The target is a chalcone isomerase domain-containing protein from Pseudomonadota.

Target sequence: MNRRHLTCLLAATPFLPLLAQAQGMELAGVKYPPSVQVGGATLQLNGAGIRYKFVKVYTAGLYLTAKATTTDAVLANTGAKRMHVVMLRDIDANELGKLFTRGMQDNTEKAEFLKMIPGTIRMSDIFSAQKKLVAGDAFSVDWVPGTGTVISVNGKATGQPIVEPEFYSGLMRIWLGKSPAEATLKAALLGKPQGSDGN

Starting minibinder sequence: MEEIIEELQEIVDELYSIAMALLRIYQALGEIGSPEAKKLMKIIEDIYMDVGDVMFKVDDLKYRVEGDFEPASF

Folding the sequences together gives this model.
């Protein structure tokens, strides 16, 4: 064994966990573990928050391979990603599809949005098959390198992967774009908690 | 006031149904792939964007009538 090798490992290891802030969160009774597995990669919780619209509507948590505090850093990361959403109120499939499409469209230049149309059709089909999500239902939108966007509902991957990377970037902009769903939720997903515990 | 909100919601639902039908036509034309289909796809893109713009305006109007002046979002 070389002392140089052991010293480098010990010195790096103690500070990496502190910098990663690899603690789970619990928001409105929803647990967000500090790490998850996506496509064979370990992701760390980057941040989580609550969507408010008069009442608590859903929780969301962003998982990344490396901590990011800006939208550009999230979108520049080529590794696996997960946005995990747990509904706190019911939503019809058509309303969910409409709001997702609008969020992508409002945060994407027109020419780039047109590249997202095939993915938008597939996403609409996935959500329509559910008809409705009720409080307690969850979905994830994963980027899996080499595969594409994988949408899961209640832990079950649904539909074919959506291969266009522009589609996944557009999806992330719903929460992280210039016109995000909610500014305090965007900040929370990027590591700046909303100020209350979300209970 | 609730009747107006319900009518606006019905209009938004119909516009969304139309928008999705346009996307399905777009997908079918893409599978055909002929020069004629590609021309129609470009027309469908324009119509889809116009329907979407109208739908979003009506949806925002519905929320404003409900007292929510922010644009609709997830």
């Amino acid at each position: 064994m070389n002392r140089r090798h052991l010293t480098c490992l010990l010195a790096a290891t103690p500070f990496l966990p502190l910098l990663a802030q690899a603690q789970g969160m619990e928001l409105a009774g929803v647990k967000y573990p500090p790490s998850v597995q996506v496509g064979g990669a370990t992701l760390q919780l980057n941040g989580a928050g609550i969507r408010y619209k008069f009442v608590k509507v859903y929780t969301a948590g962003l998982y990344l391979t490396a901590k990011a505090t800006t939208t550009d850093a999230v979108l520049a990361n080529t590794g696996a990603k997960r946005m995990h959403v747990v509904m706190l109120r019911d939503i019809d499939a058509n309303e969910l599809g409409k709001l997702f499409t609008r969020g992508m469209q409002d945060n994407t230049e027109k020419a780039e949005f047109l590249k997202m149309i095939p993915g938008t059709i597939r996403m609409s089909d996935i959500f329509s098959a559910q008809k409705k999500l009720v409080a307690g239902d969850a979905f994830s939108v994963d980027w899996v390198p080499g595969t594409g966007t994988v949408i899961s509902v209640n832990g079950k991957a649904t539909g074919q992967p959506i291969v266009e990377p522009e589609f996944y970037s557009g999806l992330m902009r719903i929460w992280l774009g210039k016109s995000p769903a909610e500014a305090t939720l965007k900040a929370a997903l990027l590591g700046k908690p909303q100020g209350s515990d979300g209970n | 006031m609730e009747e107006i909100i319900e009518e606006l919601q019905e209009i938004v639902d119909e516009l969304y149904s139309i928008a999705m039908a346009l996307l399905r036509i777009y997908q079918a034309l893409g599978e055909i792939g002929s020069p004629e289909a590609k021309k129609l796809m470009k027309i469908i893109e324009d119509i889809y964007m116009d329907v979407g713009d109208v739908m979003f305006k009506v949806d925002d109007l519905k929320y404003r009538v409900e007292g929510d002046f922010e644009p609709a979002s997830f």

All structures and effects here come from comparing computed models of the complex, and none is measured.

What does D59E do? D59, on the binder's second helix, forms a salt bridge with target K98 and lies near the like-charged target E95.

Prediction: The modelled interaction is about as strong as before, so the starting design remains the baseline. E59 pairs with target R102 instead and stays near E95, while binder F56 loses its backbone hydrogen bond to R102. The longer acid seems to trade one positive partner for another.

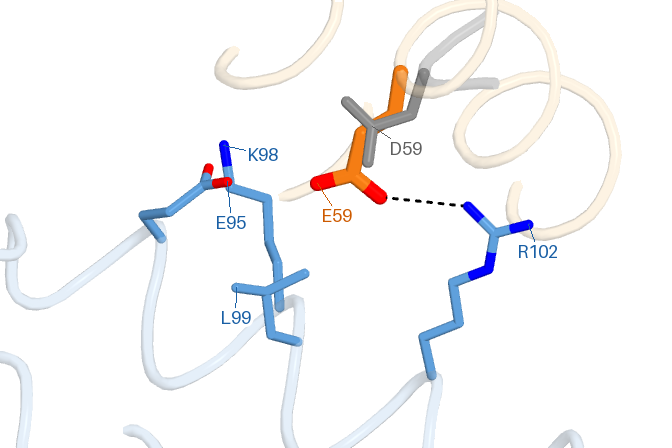
D59E with target E95, K98, L99 and R102, showing the old side chain in gray, the new one in orange and target residues in blue. Only one of the repeated predictions is pictured each time, with dashes for its possible hydrogen bonds; the text follows the consensus of the predictions, so the two can differ.

What happens with M20I? M20, on the binder's first helix, only grazes target S124.

Prediction: The mutation is predicted to strengthen binding, and this variant becomes the baseline. I20 packs against S124. Binder R24 and Q27 gain packing on target I121 and P118, respectively, and binder Y48 gains a hydrogen bond to target Q105. Binder M49 loses contact with target F113, and binder F56 its backbone bond to target R102. The branched, less flexible isoleucine may seat the helix more snugly.

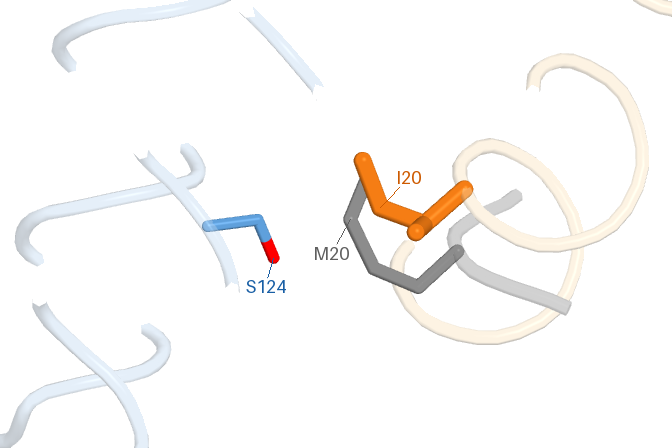
M20I beside target S124.

How does Q9E fare? Q9, early in the first helix, brushes target E95.

Prediction: Predicted affinity is essentially unchanged, and the baseline stays. E9 makes no lasting target contact, so it is probably too peripheral for the added charge to matter.

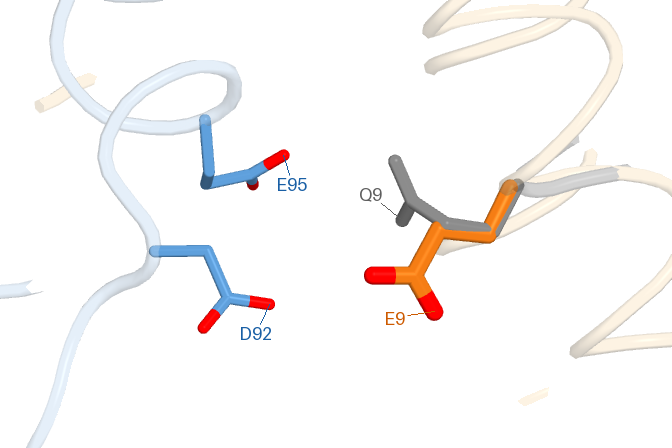
Q9E with target D92 and E95.

What follows from M49F? In the baseline, M49 on the second helix makes only glancing contact with target Q105.

Prediction: The variant is predicted to bind more tightly and becomes the baseline, carrying M20I with it. F49 packs against target K110, F113 and L114. A broad, rigid ring likely covers this patch, including the lysine's hydrocarbon stem, more steadily than flexible methionine.

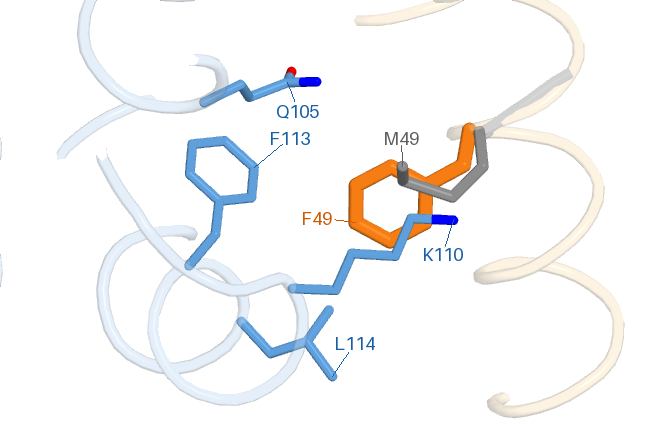
M49F with target Q105, K110, F113 and L114.

What is the effect of G52T? G52, in the second helix, has no consistent contact with the target.

Prediction: Modelled binding holds level, and the mutation is not kept. T52 packs on target Q105 and hydrogen-bonds to it, and binder F56 also gains packing there. These contacts may only repay the cost of removing water from polar groups.

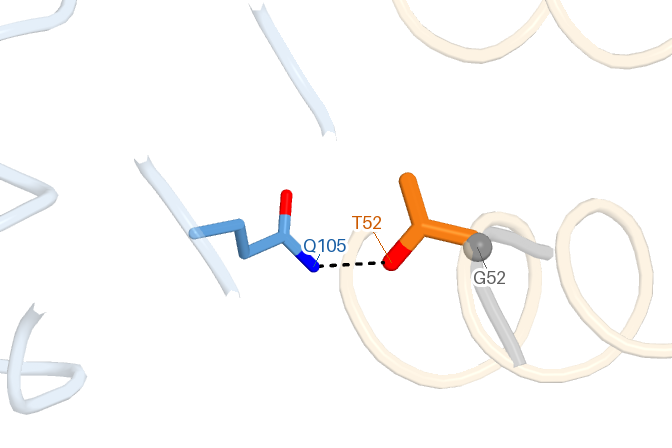
G52T beside target Q105.

What about Q27S? Q27, on the first helix, rests against target I121.

Prediction: Predicted affinity is about the same, so the baseline stands. The shorter S27 hardly reaches I121, suggesting that the glutamine's packing contributes little.

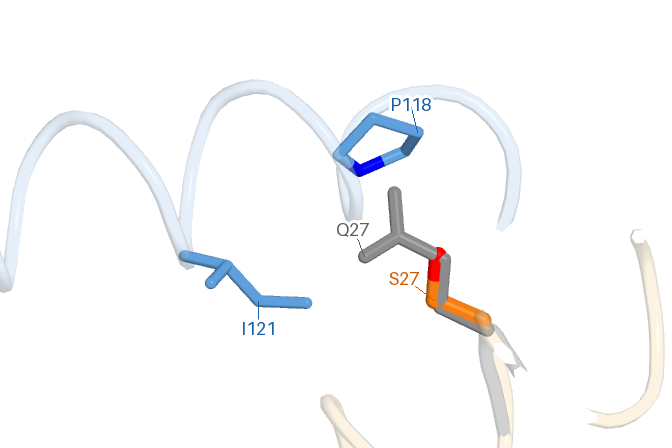
Q27S with target P118 and I121.

What does F69D do? F69 sits in the binder's C-terminal loop and has no stable target contact.

Prediction: The modelled interaction gets neither stronger nor weaker, and F69 stays. D69 also finds no steady partner, which probably explains why so drastic a change in chemistry is tolerated.

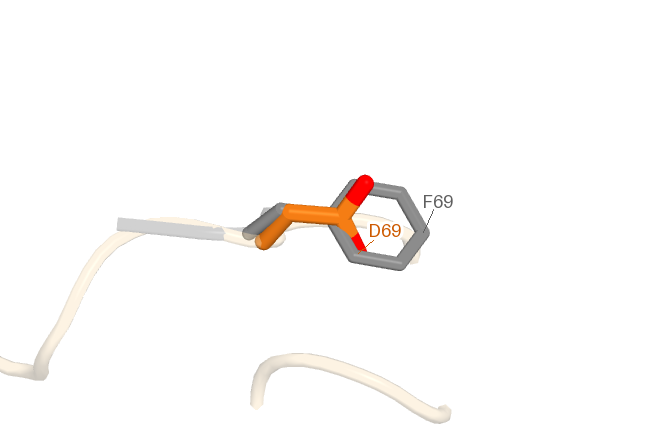
F69D, with no target residue near enough to be drawn.

How does V12A fare? V12, on the first helix, packs against target K98.

Prediction: The variant is predicted to bind about as tightly as the baseline and is set aside. A12 still touches K98. Binder D13 now packs on target N94 and forms a salt bridge with K98, and binder F56 regains its backbone bond to target R102. These gains may offset the smaller nonpolar surface.

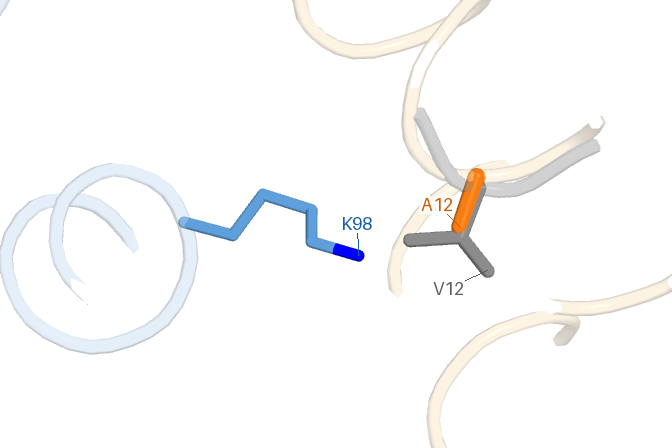
V12A beside target K98.

What happens with Q9N? In this baseline, Q9 on the first helix lightly touches target E95 and K98.

Prediction: Predicted affinity holds steady, and Q9 is retained. Like glutamate before it, N9 has no lasting target contact, again suggesting a peripheral position.

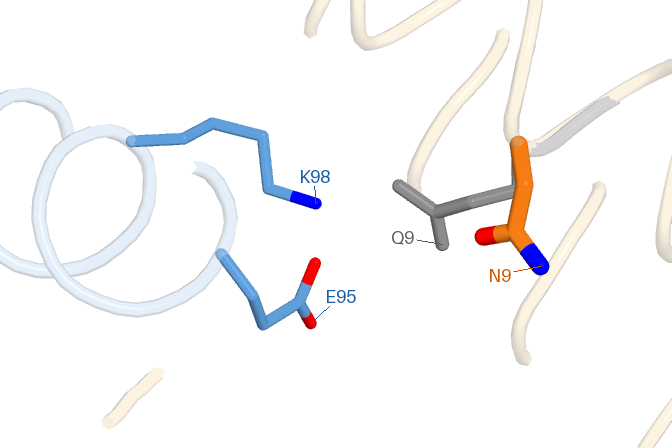
Q9N with target E95 and K98.

What follows from Y63L? Y63, late in the second helix, hydrogen-bonds to target E95.

Prediction: Modelled binding is much the same, and the baseline is unchanged. L63 cannot make that bond and only skims target K53, while binder K62 loses its salt bridge to E95. Both links to E95 appear dispensable, perhaps because water competes for them.

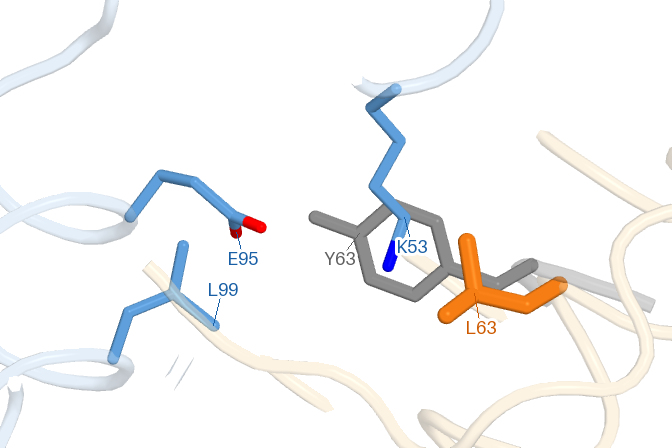
Y63L with target K53, E95 and L99.

What is the effect of R24K? R24, on the first helix, packs on target I121 and forms a salt bridge with target D125.

Prediction: There is no clear shift in predicted affinity, so R24 stays. K24 preserves both contacts, although binder Y16 loses its packing on target N94. Either long, positive side chain seems to suit this site.

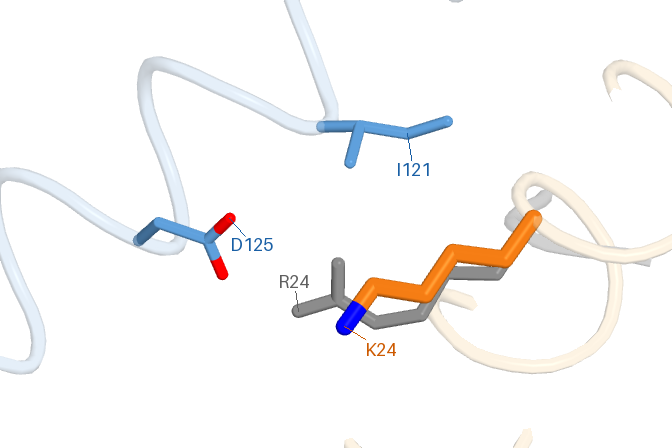
R24K with target I121 and D125.

What about D68M? D68, in the C-terminal loop, forms a salt bridge with target K53 and lies against target F54.

Prediction: The modelled interaction keeps its strength, and the mutation is not adopted. M68 packs on both residues, and binder Y63 moves its hydrogen bond from target E95 to K53. Nonpolar packing may make up for the lost charge pair.

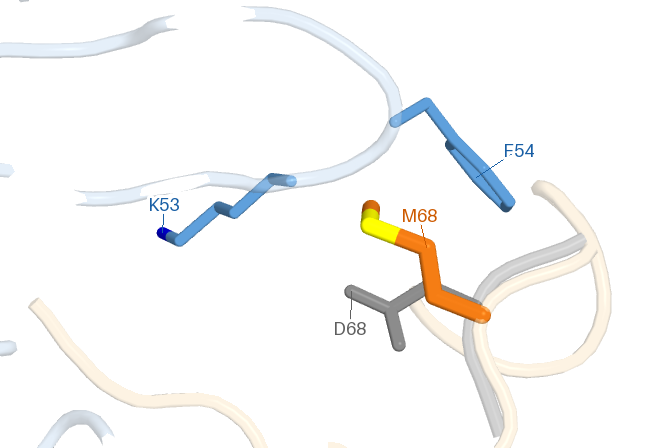
D68M with target K53 and F54.

What does Y26F do? Y26, on the first helix, packs against target L114 and I117.

Prediction: Predicted affinity is comparable, and the baseline remains. F26 keeps both contacts, though binder F49 loses its own with L114. The ring, rather than the hydroxyl, probably does the work on this nonpolar surface.

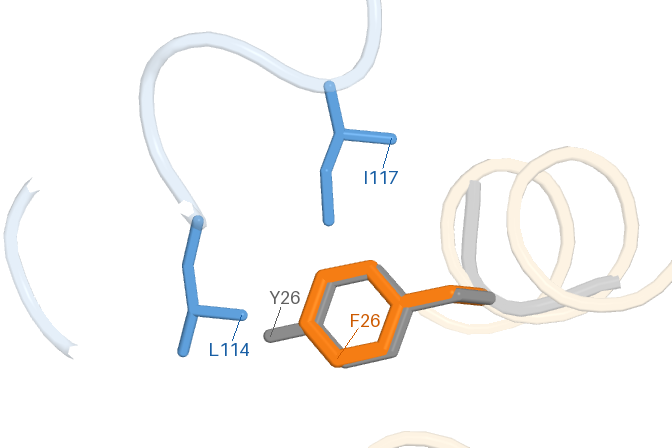
Y26F with target L114 and I117.

How does D68H fare? The baseline's loop residue D68 pairs with target K53 and packs on target F54.

Prediction: The variant is predicted to bind about equally well and is not carried forward. H68 packs on both residues. Binder Y63 gains packing on K53, while it and binder K62 lose their bonds to target E95. As with methionine, packing seems an adequate substitute for the salt bridge.

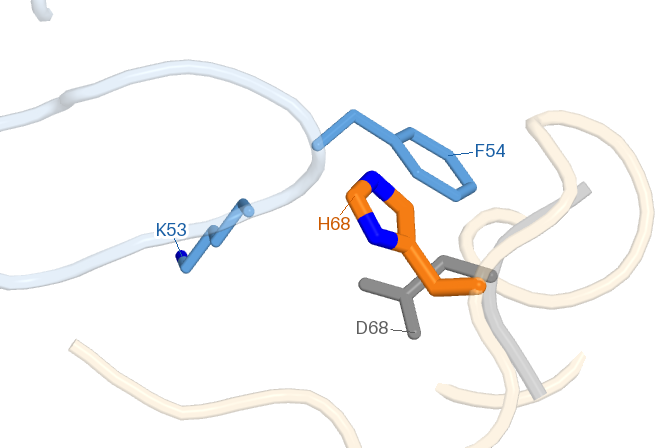
D68H with target K53 and F54.

What happens with F74Q? F74, the binder's last residue, makes backbone hydrogen bonds to target R51 and Y58. Its ring sits among target Y58, V85, M87, I91, L96, L99, F100, F139 and W175.

Prediction: The modelled interaction gets much weaker, and the mutation is rejected. Q74 holds no steady contact, and binder D68 and K62 lose their salt bridges to target K53 and E95. Binder D59 gains a bridge to target R102 and binder Y63 packs on K53, without compensating. Polar glutamine is likely a poor fit for this hydrophobic pocket, leaving the tail unanchored.

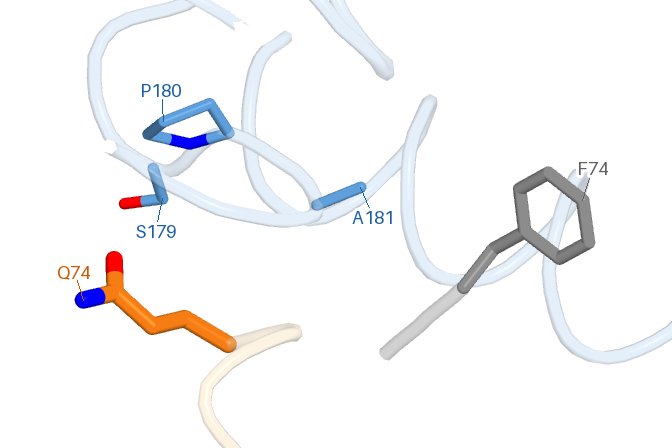
F74Q with target S179, P180 and A181, the old binder overlaid on the new pose.

What follows from L23D? L23, on the first helix, packs against target I117, T120 and I121.

Prediction: Predicted affinity is far lower, so L23 stays. The model cannot place this variant reliably, and its contacts are therefore unknown. A charge against this largely nonpolar patch is probably costly, and aspartate may also destabilize the helix.

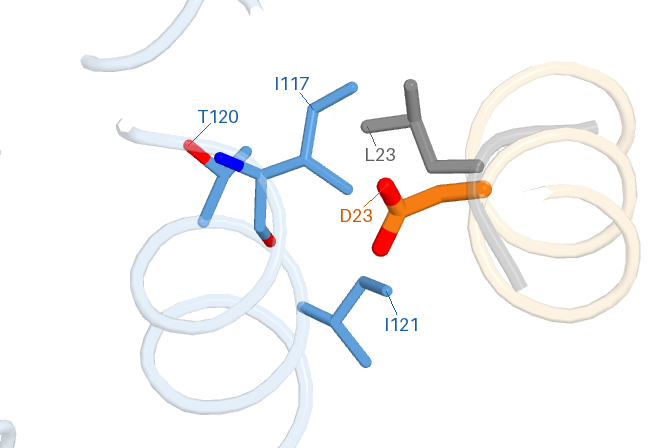
L23D with target I117, T120 and I121, the variant overlaid on the baseline pose.

What is the effect of S73Y? S73, in the C-terminal loop, hydrogen-bonds to target R51 through both backbone and side chain, and also to the backbone of target A181.

Prediction: Modelled binding is about level, and the baseline stands. Y73 keeps the backbone bond to R51, packs on target R102, D106 and S179, and hydrogen-bonds to D106. Binder F49 and F56 gain packing on target Q105. The new contacts seem to balance serine's lost bonds.

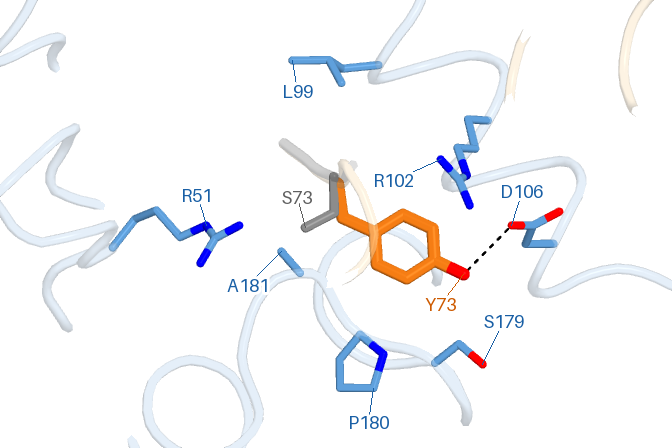
S73Y with target R51, L99, R102, D106, S179, P180 and A181.

The best design combines M20I and M49F. It has a confidently modelled interface and is predicted to bind much more tightly than the starting design.

Final sequence: MEEIIEELQEIVDELYSIAIALLRIYQALGEIGSPEAKKLMKIIEDIYFDVGDVMFKVDDLKYRVEGDFEPASF

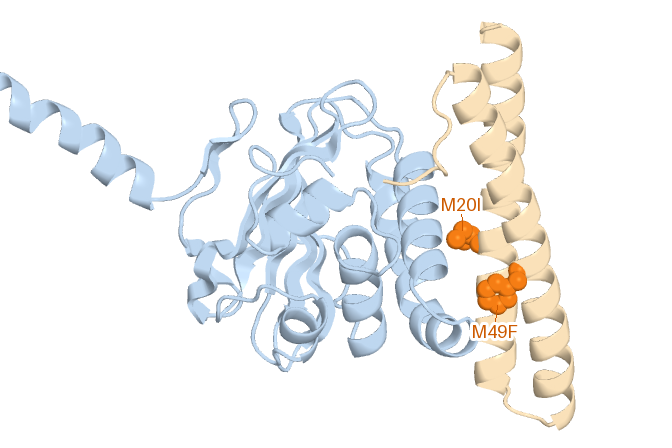
The final complex, with the target in pale blue, the binder in pale orange and side chains that differ from the start as orange spheres.

For this target, the predictions favor well-fitted hydrophobic side chains at a few binder positions. F74 fills the pocket around target Y58, F100 and W175, and L23 covers target I117, T120 and I121. Isoleucine at 20, against target S124, and phenylalanine at 49, against target K110, F113 and L114, each raise predicted affinity over methionine.

Elsewhere the models allow more choice. Either aromatic ring tried works at binder position 26, either positive residue at 24 and either acid at 59. Positions 9, 12, 27, 52, 63, 68, 69 and 73 tolerate the substitutions tried, and extra hydrogen bonds or salt bridges do not reliably strengthen predicted binding. The changes to avoid, by these predictions, are a polar residue in place of F74 and a charged one in place of L23.